User: The target is an ArsR/SmtB family metalloregulator transcription factor from Thermomicrobia.

Target sequence: MGTHEEMDLITGETPRGGEVDQGALHPRLGRRFARRVEPQEARRQAELLAKYFRGLTDVTRLRILDLLIREGELNVSELVERLDQPQGRVSSHLACLRDCGYVSARREGKFVYYRVADQRVPLLLALAKDMLADHAEAIIACTRM

Starting antibody Fv, numbered sequentially along each chain: VH: EVKLVESEGGLVQPGSSMKFSCTASGFTFSDYWMAWVRQVPGKGLEWVANIGASGRRKDYLDSLKSRFIISRDNAKNILYLQMSSLKSEDTATYYCARIDMYIGRFYWGQGTTLTVSS VL: DIVMTQSQKFMSTSVGDRVSVTCKASQNIHISVAWYQQKPGQSPKALIYSASFRFSGVPDRFTGSGSGTDFTLTINNVQSEDLAYFCQQSNLFTYTFGGGTKLEIK

Structure prediction before any mutation:
Amino acid sequence: MGTHEEMDLITGETPRGGEVDQGALHPRLGRRFARRVEPQEARRQAELLAKYFRGLTDVTRLRILDLLIREGELNVSELVERLDQPQGRVSSHLACLRDCGYVSARREGKFVYYRVADQRVPLLLALAKDMLADHAEAIIACTRM
Amino acid sequence: EVKLVESEGGLVQPGSSMKFSCTASGFTFSDYWMAWVRQVPGKGLEWVANIGASGRRKDYLDSLKSRFIISRDNAKNILYLQMSSLKSEDTATYYCARIDMYIGRFYWGQGTTLTVSS
Amino acid sequence: DIVMTQSQKFMSTSVGDRVSVTCKASQNIHISVAWYQQKPGQSPKALIYSASFRFSGVPDRFTGSGSGTDFTLTINNVQSEDLAYFCQQSNLFTYTFGGGTKLEIK
């Protein structure tokens, strides 16, 4: 299995077990090129991305993100009040969001304040909402989720 | 249709106070951050202050925070800017703006002009 | 505060030209930049968000690019009404603007 392939110049990564085609360049330095990702690594990348998106597949977590985007920062008690949910559940959702990299926390005195991790998180949600608007009826009707 | 209408501007003397209002319609006002941005004639834009959707979070340009207060009335859909101890360098067109916090876009009012001159 | 710098205050150009307006952020802001056009006597009009996405109704002769600290608005086929352009960083807690670049159409 692995021969495949191959290189050069190019571009951005590590050799894999299995290699390539090319021009006058040294075989291992082949094209610069975007290297082909091995099938096992491609699968691993997809599994990681799927796990990352599963961090967003909860209504309360999406509501937390919306509140943090709209208010900037909130501590746990403020989120509990706005969500009308038990503190233990809110804290568990915040831990999940933090572990997935959607929110960060800072301590100020005895309070811990949460915010979205960086500016790309609101953009991701905005893009998803824009696409969702085109498909809302079909998604509401879908039973395979 | 989204609409932001600033109150009438004016000519005031240095040291005076003035309050601008901005009436919002065509959207759910309490869902959005709002801002004031000013522009000296012939110059660039200067962010003055913004206020969170609930009115709880307020941020100011450091040089203005001792003299300017942003506030909002979500029941009446009005944004305010209270300005005190006005100086000639506060002469500018002041824009009310709505901020889309997901993409950072400003939606601008038409602007209102404050002139501070003796 | 994140400072946005547009080093060129004025640029001379002609109708039909291609012009690139640049903007530099004082720290990494990823793609969190918006671009606005302003005509004399008018409020600013949004062109681009998140560095490269055009708002609905904005002609495709406006393209945005860049990430990190260096951003560019490219204007193809400059027209006589293309006047002033400025960038804005869109960090969640503060918003700051570049000083603007005015096109002088000859």
């Amino acid at each position: 299995m692995g021969t495949h392939e191959e290189m050069d110049l190019i571009t951005g990564e590590t050799p894999r077990g299995g290699e390539v085609d090319q021009g006058a360049l040294h075989p291992r330095l082949g094209r610069r090129f975007a290297r082909r990702v091995e099938p096992q690594e491609a699968r691993r990348q997809a599994e990681l991305l799927a796990k990352y998106f599963r961090g967003l597949t909860d209504v309360t977590r999406l509501r937390i993100l919306d509140l943090l985007i709209r208010e900037g920062e909130l501590n746990v008690s403020e989120l509990v009040e706005r969500l009308d949910q038990p503190q233990g559940r809110v804290s568990s959702h915040l831990a999940c969001l933090r572990d997935c990299g959607y929110v960060s926390a800072r301590r100020e005195g005895k309070f811990v304040y949460y915010r979205v991790a960086d500016q790309r998180v609101p953009l991701l949600l905005a893009l998803a909402k824009d696409m969702l608007a085109d498909h809302a009826e079909a998604i509401i009707a879908c039973t395979r989720m | 249709e989204v609409k932001l209408v600033e109150s009438e501007g004016g000519l005031v003397q240095p040291g005076s106070s003035m309050k601008f209002s901005c009436t919002a319609s065509g959207f759910t006002f309490s869902d959005y951050w709002m801002a004031w941005v000013r522009q000296v004639p012939g110059k660039g834009l200067e962010w003055v202050a913004n206020i969170g959707a609930s009115g709880r979070r307020k941020d100011y340009l450091d040089s203005l925070k001792s003299r300017f207060i942003i506030s909002r009335d979500n029941a009446k859909n009005i944004l305010y800017l209270q300005m005190s101890s006005l100086k000639s360098e506060d002469t500018a067109t002041y824009y009310c703006a709505r901020i889309d916090m997901y993409i950072g876009r400003f939606y601008w009012g038409q602007g209102t002009t404050l002139t501070v001159s003796s | 505060d994140i400072v946005m710098t547009q080093s060129q205050k004025f640029m001379s150009t002609s109708v039909g030209d291609r012009v690139s307006v640049t903007c530099k952020a004082s720290q990494n802001i990823h793609i969190s930049v918006a671009w606005y056009q302003q005509k004399p006597g008018q409020s600013p009009k949004a062109l681009i968000y998140s560095a490269s996405f055009r708002f609905s109704g904005v002609p495709d002769r406006f393209t945005g690019s860049g990430s990190g600290t260096d951003f560019t608005l490219t204007i193809n086929n400059v027209q006589s009404e293309d006047l002033a352009y400025f960038c804005q960083q869109s960090n969640l807690f503060t918003y700051t603007f570049g000083g603007g670049t005015k096109l002088e159409i000859k």

Reply: All structures and binding outcomes here are computational estimates, and none has been measured.

User: What does VH M101→L + VL S32→G do?

Reply: It is predicted to destabilize the complex. Originally VH M101 rests against target I69, and VL S32 against target Q119. The mutant has no reliable modelled placement, so its contacts cannot show which replacement is responsible.

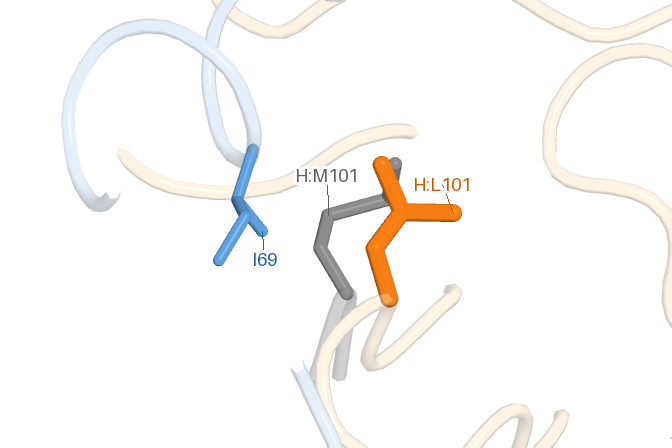
VH M101→L beside target I69, with the old side chain gray, the new one orange and target residues blue. The close-ups each come from a single predicted structure, whose polar contacts are dashed; only those that persist from model to model count as bonds in the text.

User: And VH G52→L + VL F93→W?

Reply: Predicted affinity is about the same. As the binder shifts, VH L52 gains contact with target E71, while VL W93 keeps target G72 and R115 but loses E73. VH R57 also nears the like-charged target R115, so gains and losses may cancel.

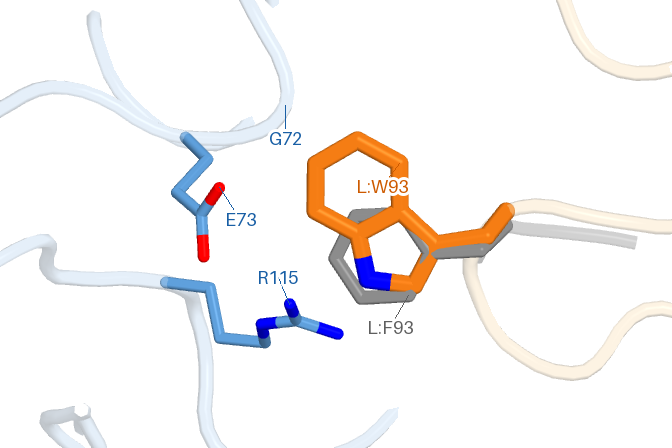
VL F93→W near target G72, E73 and R115, with the old binder overlaid on the new pose.

User: How about VH R57→Q + VH Y102→L + VL L92→T?

Reply: This is a far poorer predicted binder, with no dependable pose. The original VH Y102, in CDR-H3, hydrogen-bonds to target D66 and K129 and nestles among I69, P122, L125 and A126. VL L92 touches target V116 and P122, while VH R57 only grazes the surface. Losing the tyrosine is the likeliest cause, though three replacements leave that uncertain.

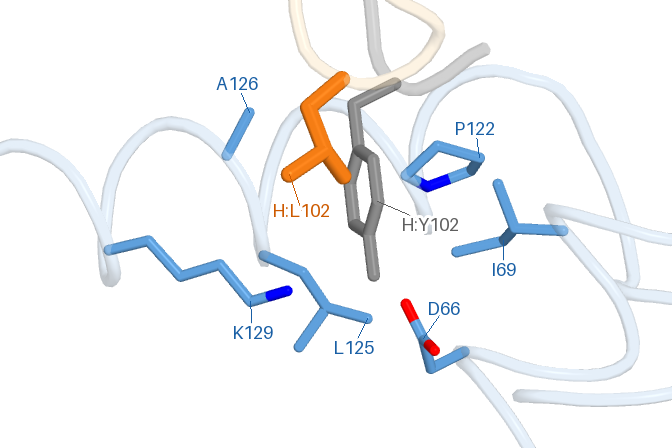
VH Y102→L among target D66, I69, P122 and K129, with the mutant overlaid on the earlier pose.

User: What happens with VL F93→L?

Reply: The replacement is computed to be neutral. Leucine keeps target G72 but gives up E73 and R115 in a shifted pose, suggesting that this CDR-L3 position does not need an aromatic ring.

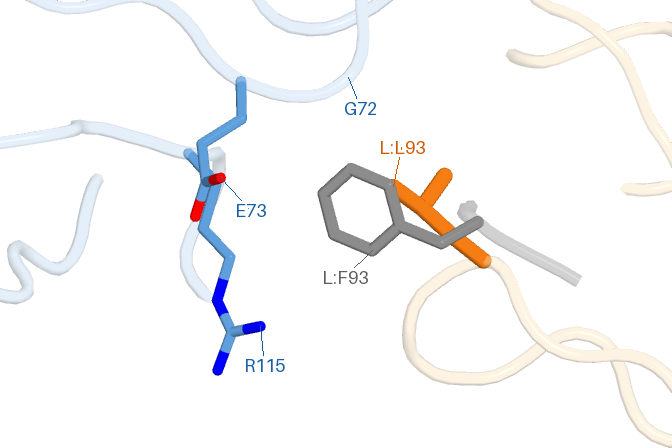
VL F93→L beside target G72, E73 and R115.

User: And VH R56→Q?

Reply: Expected binding hardly changes. The salt bridge to target E78 disappears, and glutamine only brushes target R82. The binder shifts and VH R57 pairs with target E73, which may compensate.

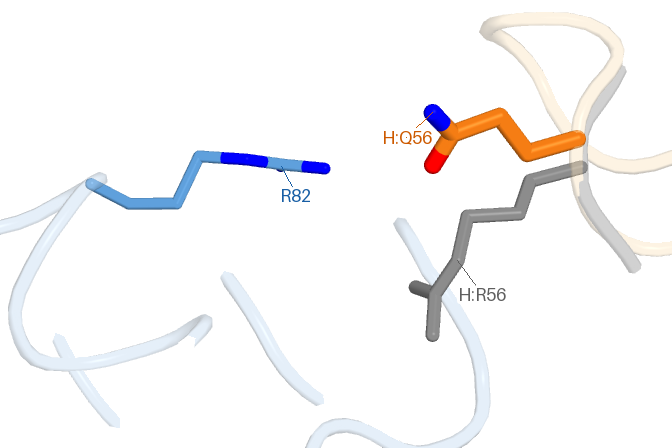
VH R56→Q near target R82, with the old binder overlaid on the new pose.

User: What about VH R56→I + VL I29→V?

Reply: Predicted affinity again stays level. VH I56 loses the bridge to target E78, and VL position 29 has no lasting target contact either way. No substitute bridge appears this time, so the original seems dispensable.

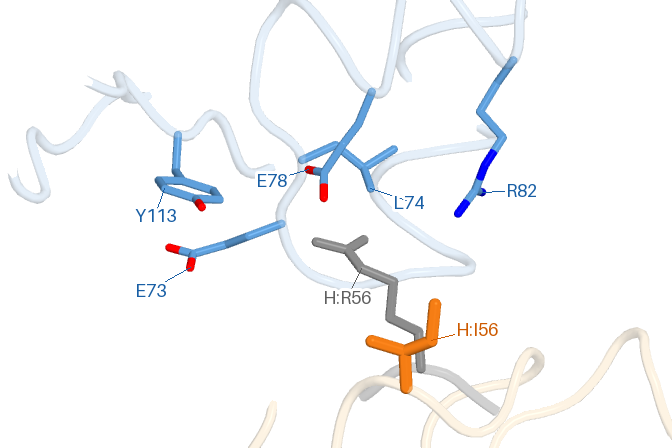
VH R56→I near target E73, L74, E78 and R82.

User: What does VH Y102→L do alone?

Reply: It is predicted to destabilize the complex greatly, leaving no trustworthy pose. Leucine is hydrophobic, but lacks both the hydroxyl that bonds to target D66 and K129 and the broad ring lying against the target's helices. Tyrosine probably anchors the interface through one or both features.

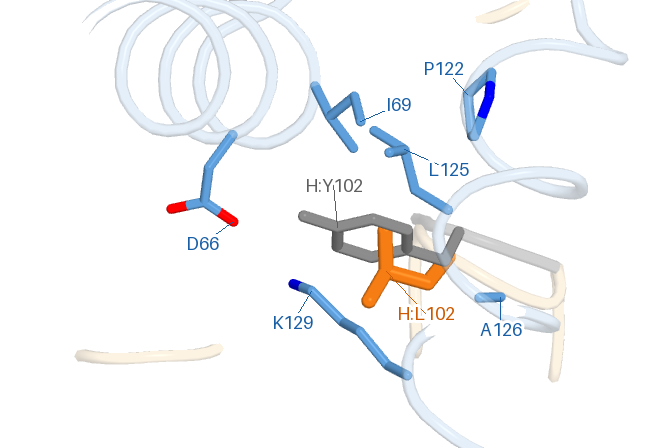
VH Y102→L among target D66, I69, L125 and K129, with the mutant overlaid on the earlier pose.

User: How does VL I31→L + VL S50→T + VL N91→D fare?

Reply: It is a comparable predicted binder. VL L31 lets go of target L123, VL T50 still meets it, and VL D91 loses a faint touch on target Q119. In possible compensation, VH I103 reaches target L123 and the VL L92 backbone hydrogen-bonds to target Q119.

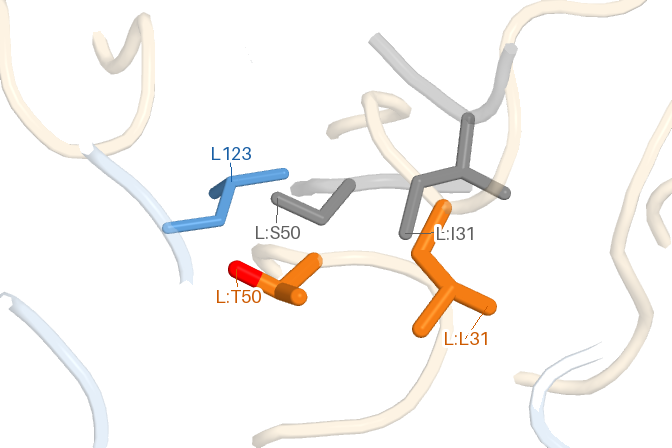
VL I31→L + VL S50→T around target L123.

User: And VH S54→Y + VL L92→Y?

Reply: The pair is computed to make little difference, so the starting design remains the running best. VH position 54 trades its hydrogen bond to target E71 for packing, and VL Y92 keeps target V116 while exchanging P122 for R115. The rings seem only to rearrange contacts.

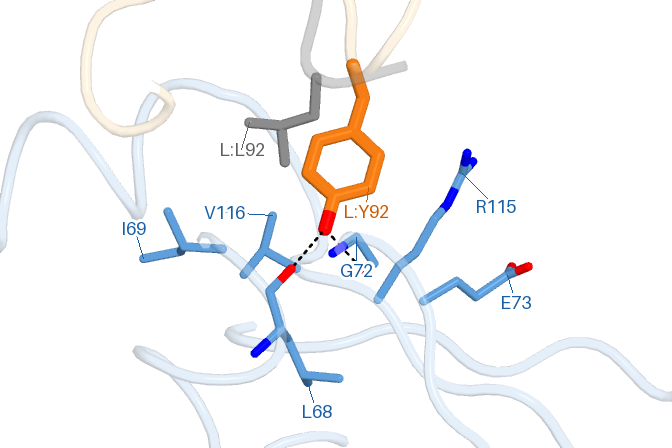
VL L92→Y near target R115 and V116, with the old binder overlaid on the new pose.

User: What about VH A53→V?

Reply: Predicted affinity is higher, and this becomes the running best. Alanine only skims target R70 and E71, whereas valine settles against R70 as the pose adjusts. Its extra methyl groups in CDR-H2 plausibly suit the nonpolar stretch of that arginine.

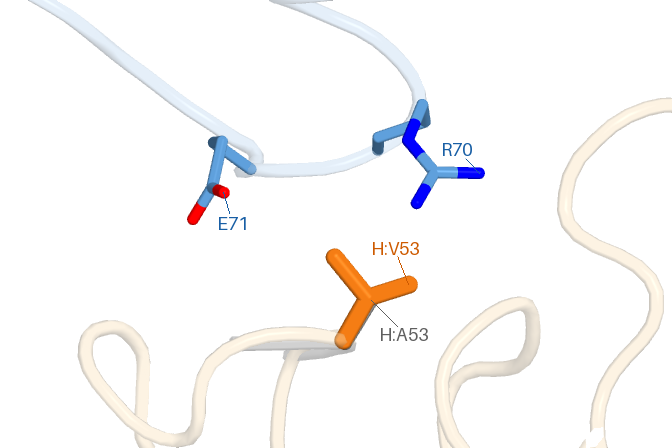
VH A53→V beside target R70 and E71, with the old binder overlaid on the new pose.

User: What does adding VH G52→S + VL S50→G do?

Reply: The mutant is expected to be a much stronger binder, and both replacements are carried forward. VH G52 scarcely reaches target R70, but serine fits against E71, a suitable partner for a small polar group. VL position 50 only grazes target L123 before and after. With the binder repositioned, VH R56 meets target L74 and VL I31 regains target L123. Neither replacement can be credited alone.

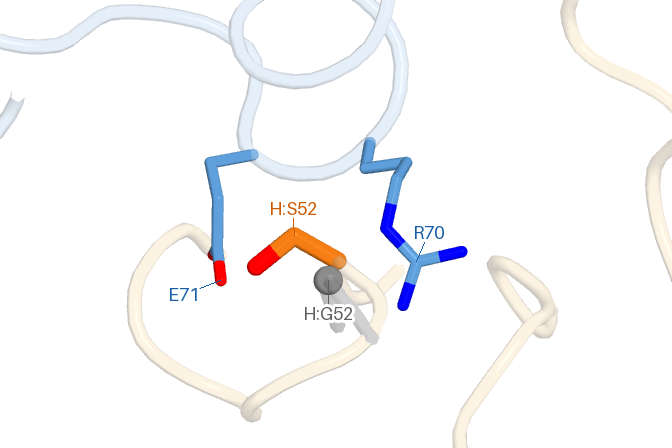
VH G52→S beside target R70 and E71.

User: And VH S52→R + VL F53→V + VL F55→P?

Reply: That combination is computed to be unfavorable. VH R52 bonds to the backbone of target E71, but VH W33, V53 and S54 lose hydrogen bonds to target I69, R70 and E71, respectively. VL V53 still touches target L127, and VL position 55 stays off the target. The long arginine may unsettle its neighbors, although the VL replacements could contribute.

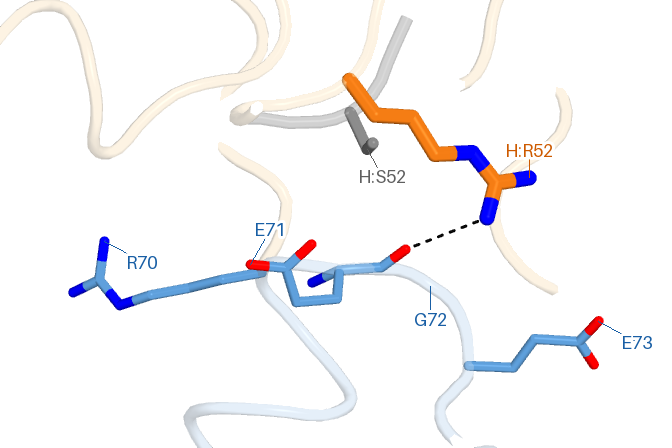
VH S52→R near target R70, E71, G72 and E73.

User: How about VH R57→K + VL I31→L?

Reply: Predicted affinity is essentially unchanged, and the running best stands. Lysine lies against target G72 and E73, giving up both arginine's salt bridge to E73 and its closeness to the positive target R115, effects that may offset. VL L31 again loses target L123.

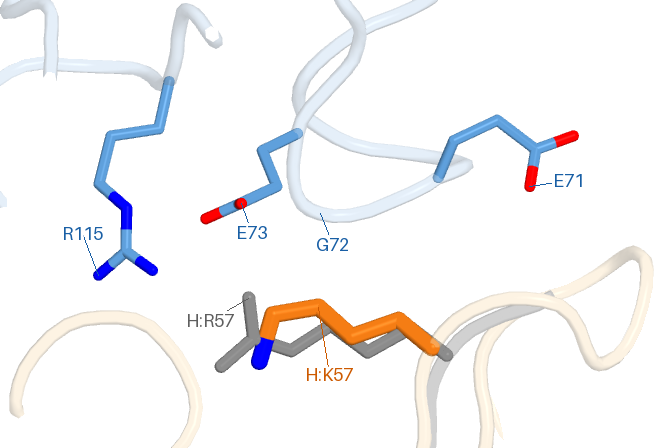
VH R57→K near target E71, G72, E73 and R115.

User: What comes of VH G104→N + VL F55→L + VL S90→L?

Reply: Together they are predicted to stabilize the complex, giving a new running best. VL L90 presses against target Q119, which serine hardly reaches. VH position 104 still only brushes that residue, and VL L55 makes no steady contact. VL F93 gains target E73, while VH Y102 loses a backbone hydrogen bond to target Q119 and VL S32 and L92 shed some packing. Leucine's longer reach at VL 90 is a plausible but unisolated cause.

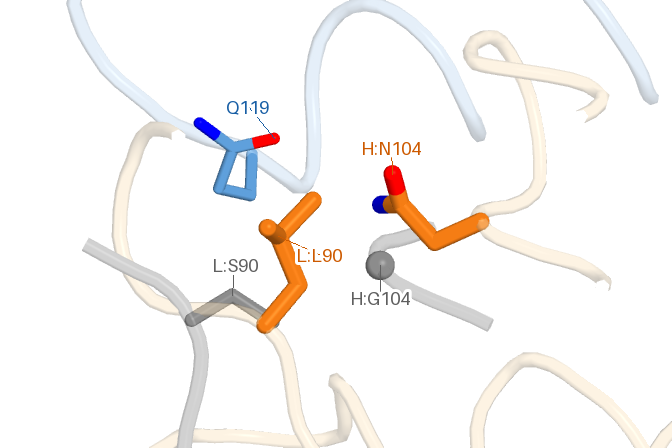
VL S90→L + VH G104→N around target Q119.

User: And VH V53→Y + VL Y49→W?

Reply: Predicted affinity is far lower. VH Y53 hydrogen-bonds to target E71 but loses valine's backbone bond with target R70. VH S52 also parts from target E71, and VH R57 loses its bridge to target E73. In the framework, VL W49 extends its contact from target L123 to A126 and L127. The added packing apparently cannot repay the disturbed CDR-H2 bonds, though either replacement could be responsible.

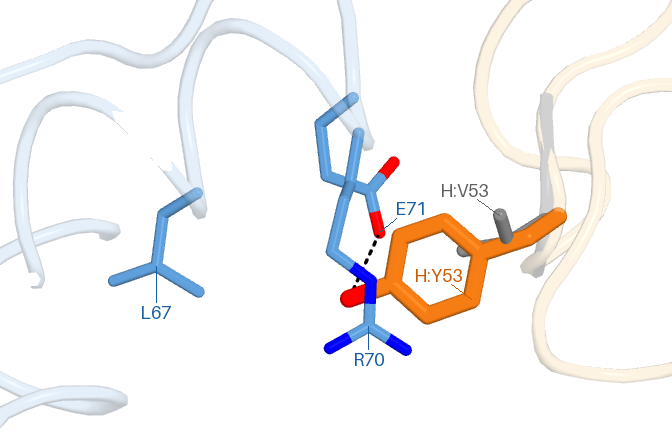
VH V53→Y near target L67, R70 and E71, with the old binder overlaid on the new pose.

User: What does VL G50→R do?

Reply: It is expected to give a much weaker binder. Arginine lies against target L123, which glycine only skims, but the binder moves: VL I31 and Y49 lose that leucine, and VL F53 loses target L127. A long, charged side chain probably crowds this hydrophobic patch.

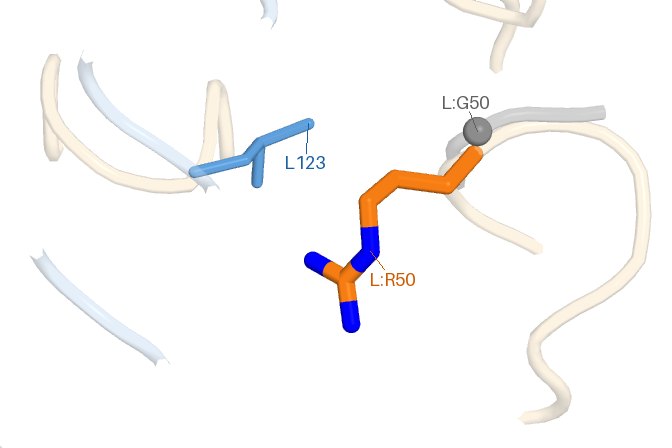
VL G50→R beside target L123, with the old binder overlaid on the new pose.

User: Which design is best overall?

Reply: The one carrying VH G52→S + VH A53→V + VH G104→N + VL S50→G + VL F55→L + VL S90→L, a far better predicted binder than the start.

Its sequence: VH: EVKLVESEGGLVQPGSSMKFSCTASGFTFSDYWMAWVRQVPGKGLEWVANISVSGRRKDYLDSLKSRFIISRDNAKNILYLQMSSLKSEDTATYYCARIDMYINRFYWGQGTTLTVSS VL: DIVMTQSQKFMSTSVGDRVSVTCKASQNIHISVAWYQQKPGQSPKALIYGASFRLSGVPDRFTGSGSGTDFTLTINNVQSEDLAYFCQQLNLFTYTFGGGTKLEIK

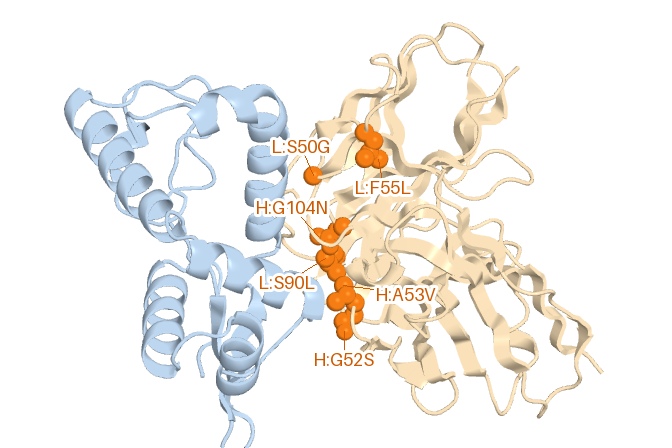
The whole final complex, with the target pale blue, the binder pale orange and side chains that differ from the start as orange spheres.

User: What does this target want from a binder?

Reply: The predictions favor tyrosine at VH 102, bonding to target D66 and K129 while packing among nonpolar helix residues. Around target R70 and E71, they favor compact side chains, valine at VH 53 and probably serine at VH 52, alongside the VH D31 salt bridge and hydrogen bonds from VH W33 and S54. Target L123 and L127 suit the hydrophobic VL I31, Y49 and F53, with a small residue at VL 50, and leucine at VL 90 may help by covering target Q119.

VH 56 and VL 93 tolerate the replacements tried. The predictions argue against leucine at VH 102, arginine at VL 50 and, less certainly, arginine at VH 52 or tyrosine at VH 53, where a new contact can come at the cost of neighboring hydrogen bonds.